Client: Which surface does this antibody Fv cover?

Consultant: The target is GrpB from Bacillota, and the site is an acidic helical stretch with its neighbouring strands and loops. All structures and outcomes here are computed, and none has been tested experimentally.

Client: The target sequence is: MPGLCAKPIIDILLVVKDSADESAYVPDLEEDGYTLRIREPDWFQHRLFKGPDTDINLHVFSKGSSEIDRMLRFRNWLRINHSDRDKYANVKRNLAHRKWKHVQDYADAKGSIVQEIMGRANVVNEKKG

The starting Fv is: VH: EVQLVQSGPEVKKPGASIKVSCRASGYNLDDKHLTWVRQAPGQGLEWMGWILPRYGLANSAQKFQGRVTMTTDTSTSTAYMEVRSLRSDDTAVYYCARLVYSTDTGKRFSYWGQGTLVTVSS VL: DIVMTQSPLSLPVTLGQPASISCRSSRGPEDSTRRSTINWFQQRPGQSPRRLIHNISNRLSGVPDRFSGSGSRTDFTLKISRVEAEDVGVYYCMQKFQSTYTFGQGTKVEIK

The predicted pose of the binder on its target:
């Protein structure tokens, strides 16, 4: 997990049976201090929660979503590529120091570096074919 | 400082309805789920349902579906639970509860109302 | 339909001695990748219930460390390491499954 980058914002992935079935899991998250901030039904039925005691972004997807595989490839790449891990950590730290009016603005800004890093990960995999 | 204060005891006839109130203080009622549990005399706890108003979410036990309505009034910080078509076996103490409340430091608390005795008899 | 079966239903105990309450669920966790969500509640005589244990083993604030929860899948246990007089009451397990909650029938703890 990117938590080893000492960032003030932590991204956690939660996989549920059906993320659109909010009554099945949202009350449990509320009990643990999480607040639902974003619903994206047109993007893998994604949900984003903010955590209670640290700056935590909890991402919820349905089991079998292709975005899960993409996020796991991203994490696994960062575990073996120190350059991109440091680059990602620096970008997250930099974004965390800025004033953001909405959580989505932070998420959109972060998406740019994620796409860049995934581009490098995909090219390496193709060459090893 | 979280408190849940319920309406007083009531006696009802079969076929009537009952609306139990639960006034919340010390937190925003809209943001947190609230659970309703009942206990018939000499019996165990029975879950009735929960409501989480901010997200438009609720669920109730199958045996109560169609008979139970849970609502909130945020202007008075009061939750309500209504049971329609009362039967004698609906005689019970009815509780509202905040089953778990987590602080930003990770401490967990549980808060229960004092209970409302509803007696259904002819 | 989930059934939570507690045993024993009545538990006479000696002050200062350990006590153990078993809870068995008729249904395992919602997903093979998830833990069961078993919770424990205490109701002292004449009082409203209170939650003791959140999600198998996590004590709520103010709950003495003599209470501990354990178990997995369908079999769960609440232990009191050294019973005190204030521990008299009825104890309930509860399973959360998806969006529904089911209580066990209760175990009455009494001092011998």

Numbering runs sequentially along each chain. Let's call binder residues heavy or light, so any unlabelled residue is the target's. What happens with heavy K32Y, heavy Y55F, heavy R98T and heavy Y101F?

Consultant: That candidate ranks lower than the start, which remains the incumbent, our best design so far. Removing two positive charges may suit an acidic surface poorly, but neither design docks reliably enough to tell.

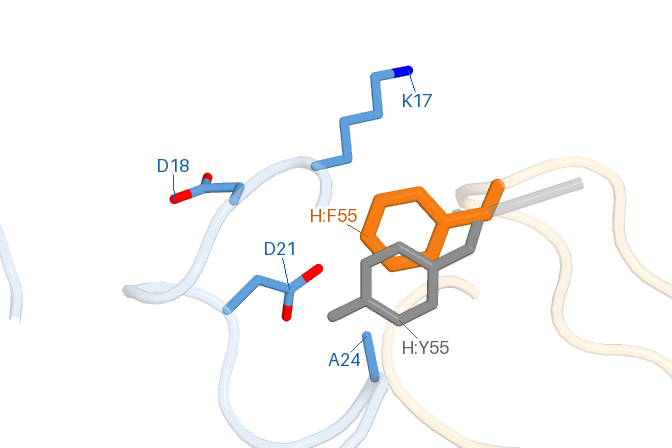
Heavy Y55F is overlaid near target K17, D18, D21 and A24, with the old side chain gray, the new one orange and target residues blue. Only one of the repeated predictions is pictured each time, with dashes for its possible hydrogen bonds; a bond that most other predictions lack is treated as absent in the text.

Client: What about heavy L52W, heavy D104I, heavy R108Y and light Y101R?

Consultant: They come out behind in the prediction. The placement of the Fv is still uncertain, so no contact explains the loss.

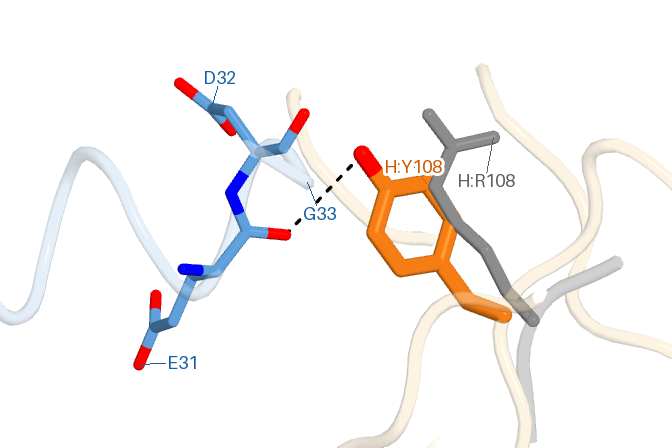
Heavy R108Y is overlaid beside target E31, D32 and G33.

Client: And heavy L57G, heavy Y101H, heavy D104E and heavy R108Q?

Consultant: This set also ranks lower, and we keep the start. Without a dependable pose, I can't blame any one edit.

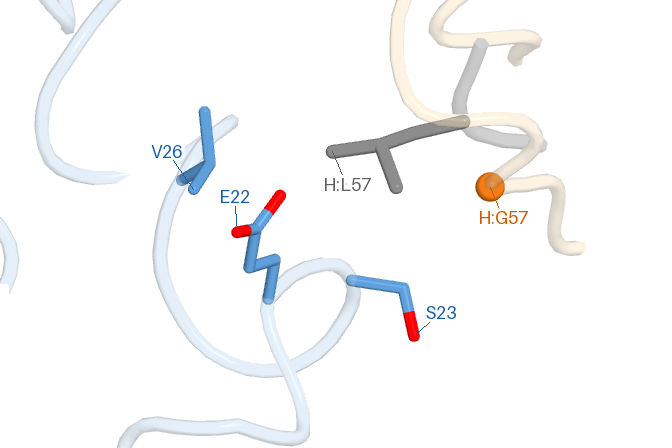
Heavy L57G appears with target E22, S23 and V26.

Client: How does heavy T103H fare?

Consultant: It comes out ahead in the prediction and becomes the incumbent. The Fv now has a credible pose, with this CDR-H3 histidine lying against target G33 and P52 and hydrogen bonding to the P52 backbone. A flat ring with polar nitrogens plausibly suits a glycine and proline patch, where the backbone is accessible.

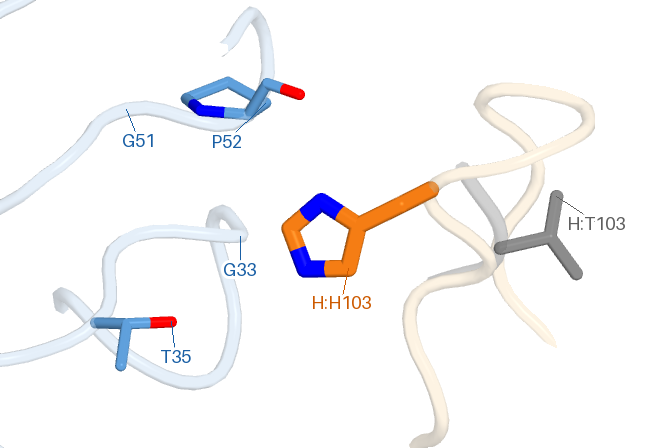
Heavy T103H is overlaid near target G33, T35, G51 and P52.

Client: Building on that, what does light T33I do?

Consultant: It is expected to reduce affinity, so threonine stays. In CDR-L1, the threonine nestles against target V15, V16 and K63, whereas isoleucine finds no lasting contact. A new hydrogen bond from light Y101 to E31 apparently doesn't compensate. Nearby valines are no guarantee that a greasier side chain will fit.

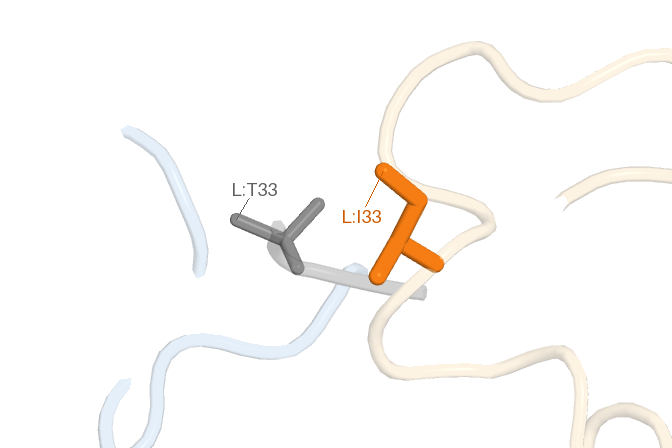
Light T33I is overlaid, with no target residue near enough to draw.

Client: Suppose we combine heavy L57Y, light D31Q and light Y101N?

Consultant: The candidate ranks lower and is set aside. In the incumbent, heavy L57 rests on target E22 and V26, light D31 grazes K63, and light Y101 skims P27, D28 and E31. After the edits, the pose becomes unreliable. Tyrosine might crowd the leucine's spot, but that edit isn't isolated.

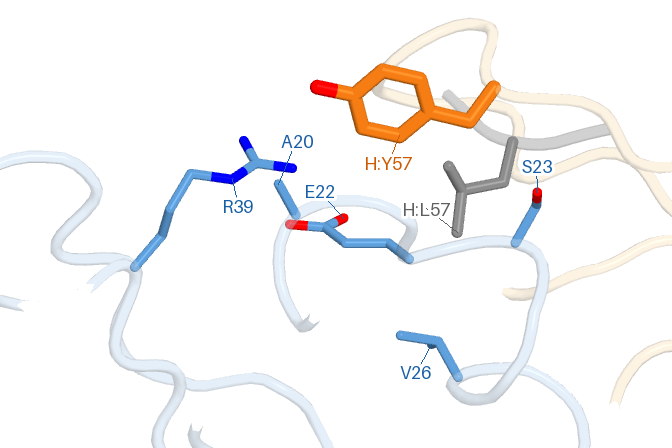
Heavy L57Y is shown among target E22, S23, V26 and R39.

Client: What of heavy H33V, heavy R54K and light T100L?

Consultant: Together they are predicted to stabilize the complex, and all three carry forward. Heavy V33 keeps the histidine's packing against P27 but gives up its contact and hydrogen bond with E31. Heavy R54 sits near target R37, while the lysine merely brushes T35, which may relieve repulsion. Light position 100 has no persistent contact either way.

Elsewhere, heavy R108 trades its salt bridge with D32 for a hydrogen bond to that residue's backbone, light H54 meets E31, and light Q98 leaves A24. The credit belongs to the set.

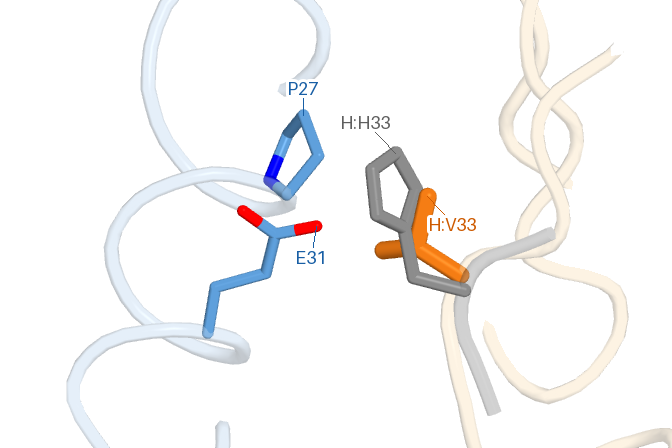
Heavy H33V is drawn with target P27 and E31.

Client: And heavy L99Q alone?

Consultant: It ranks about level, so the incumbent stands. Leucine packs against E31, which glutamine hardly reaches. Heavy V33 picks up contact with E31 as light H54 loses it, so the changes may offset one another.

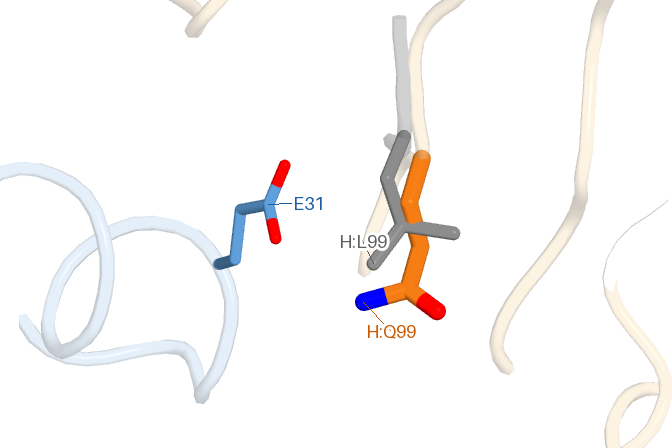
Heavy L99Q appears beside target E31.

Client: How about heavy N59D, light S32T, light T33S and light Y101I?

Consultant: They come out far behind in the prediction and are dropped. None of the new side chains holds on to the target. The packing of light T33 on V15, V16 and K63 disappears, along with the hydrogen bond from light Y101 to D28 and the faint contacts of heavy N59 with S23 and light S32 with V15. Other contacts rearrange, including a regained salt bridge from heavy R108 to D32, but seemingly cannot replace those light-chain footholds.

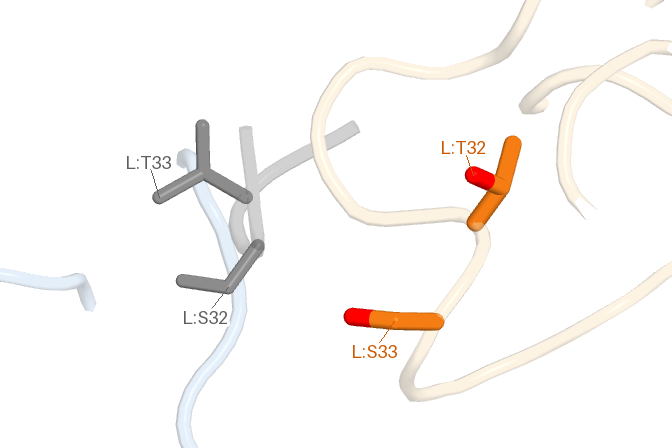
Light T33S and light S32T are overlaid, with no target residue within drawing range.

Client: What comes of heavy V33P, light R34G, light K96R and light Y101R?

Consultant: Predicted affinity is essentially unchanged, and none is kept. Heavy P33 still rests on P27, and light R34G removes a positive charge near target K17. Light R96 adds D32 to the lysine's salt bridges with D28 and E31. Light R101 replaces a hydrogen bond to D28 with salt bridges to D28 and E31.

However, hydrogen bonds from heavy R108 to the E31 backbone and from light N55 to D32 vanish. Such losses may cancel the gains, and extra salt bridges need not lift a candidate.

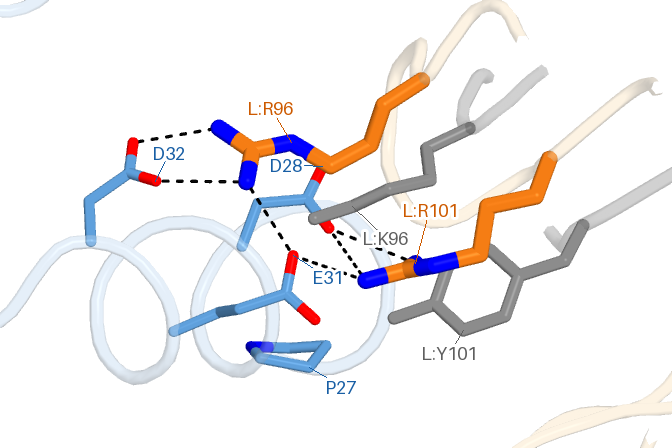
Light K96R and light Y101R are shown with target P27, D28, E31 and D32.

Client: And heavy V100G, heavy R108Q, light S99G and light Y101R?

Consultant: This combination is expected to enhance affinity and becomes the incumbent. Light R101 again pairs with D28 and E31. Heavy Q108 keeps the arginine's hydrogen bond to the E31 backbone and bonds to the side chain of D32 instead of its backbone. Light G99 sheds the serine's contacts with S23, P27 and D28, leaving a backbone-to-backbone hydrogen bond with A24.

Heavy G100 just reaches E31, where valine has no stable contact. The backbone of heavy Y101 now bonds to that of E31, and the backbone of heavy V33 bonds to E30, although light R51 loses its salt bridge with E31. The glycines may let the loops settle against the helix, but no edit is tested alone.

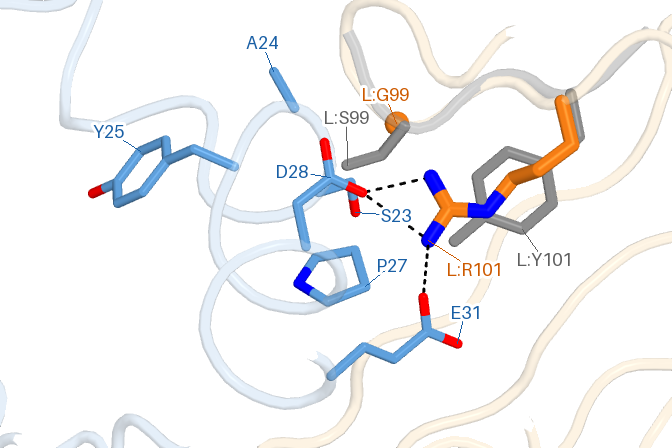
Light S99G and light Y101R appear with target S23, A24, P27, D28 and E31.

Client: Where do heavy T35Y, heavy L57T, heavy G100D and heavy Y101N land?

Consultant: They rank far lower, leaving the incumbent in place. Heavy Y35 turns a glancing contact with E31 into packing and a hydrogen bond, but heavy T57 loses the leucine's hold on E22 and V26. Heavy N101 keeps the backbone bond to E31 and bonds to D32, yet lacks the ring that covers D32, G33 and P52. Heavy D100 puts an acid near E31, which is probably unfavorable. Target E30 also switches partners, from heavy K32 and heavy V33 to heavy K54 and heavy Y55. New polar bonds appear a poor substitute for the lost packing.

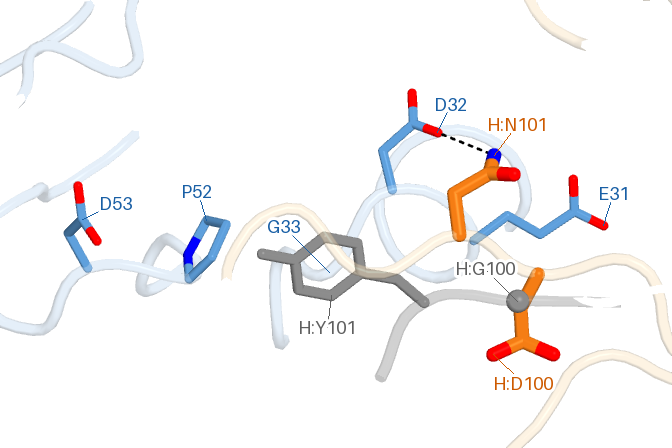
Heavy Y101N and heavy G100D are drawn near target E31, D32, G33 and P52.

Client: What about heavy Y55F, heavy L99S, heavy G100E and light R101W?

Consultant: They are predicted to destabilize the complex greatly and are discarded. No trustworthy pose remains, so I can only infer from the incumbent. Heavy Y55 packs against L36 and bonds to its backbone, presumably through the hydroxyl that phenylalanine lacks. Tryptophan cannot replace the salt bridges of light R101 with D28 and E31. Heavy L99 and heavy G100 both lie at the edge of E31, where a glutamate could be repelled.

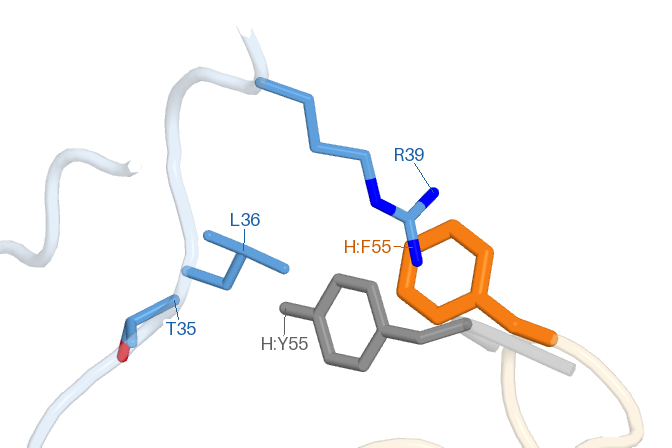
Heavy Y55F is overlaid beside target T35, L36 and R39.

Client: And light R34G by itself?

Consultant: It comes out roughly even in the prediction, so arginine stays. Glycine removes the like charge near K17 and makes no lasting contact, while heavy Q108 loses its hydrogen bond to D32. Either the repulsion is minor or that loss masks the relief.

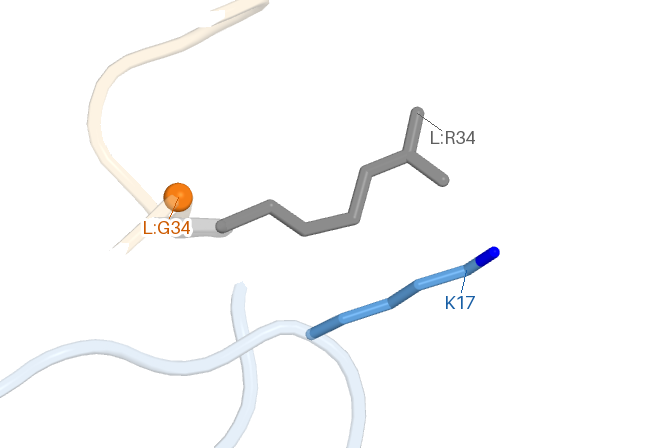
Light R34G is shown with target K17.

Client: Which design is best overall?

Consultant: The incumbent, carrying heavy H33V, R54K, V100G, T103H and R108Q, plus light S99G, T100L and Y101R. It ranks far higher than the start, though its interface is predicted with only moderate confidence.

Its sequence is: VH: EVQLVQSGPEVKKPGASIKVSCRASGYNLDDKVLTWVRQAPGQGLEWMGWILPKYGLANSAQKFQGRVTMTTDTSTSTAYMEVRSLRSDDTAVYYCARLGYSHDTGKQFSYWGQGTLVTVSS VL: DIVMTQSPLSLPVTLGQPASISCRSSRGPEDSTRRSTINWFQQRPGQSPRRLIHNISNRLSGVPDRFSGSGSRTDFTLKISRVEAEDVGVYYCMQKFQGLRTFGQGTKVEIK

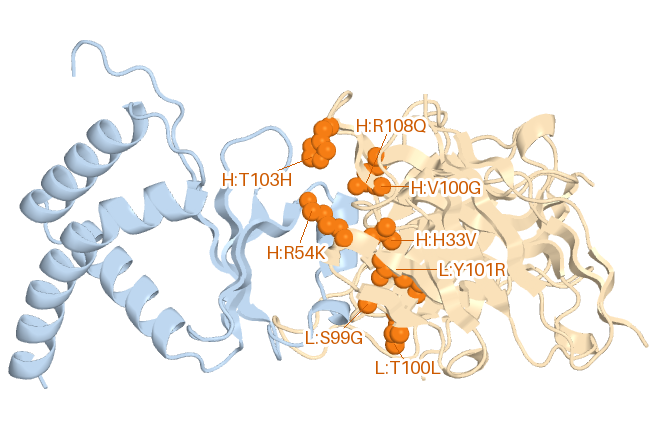
The whole complex shows the target in pale blue and the binder in pale orange, with side chains that differ from the start as orange spheres.

Client: So what does this target want from a binder?

Consultant: The predictions favor positive charges and hydrogen bond donors around the acidic helix. Heavy K32 and heavy R98 pair with E30, light K96 with E31, and light R101 with D28 and E31, while neutral heavy Q108 bonds to E31 and D32. Glycines at heavy 100 and light 99 accompany close backbone contacts, though their support comes only from a combined candidate.

Around that core, the predictions favor fitted packing: rings at heavy 101 and heavy 103 over G33 and P52, heavy V33 and heavy W50 on P27, heavy Y55 on L36, heavy L57 on E22 and V26, and light T33 on V15, V16 and K63. Of these, single edits support only heavy H103 and light T33.

They disfavor isoleucine at light 33, and combinations that put an acid at heavy 100, replace heavy L57, or remove the heavy Y101 ring or the light R101 charge.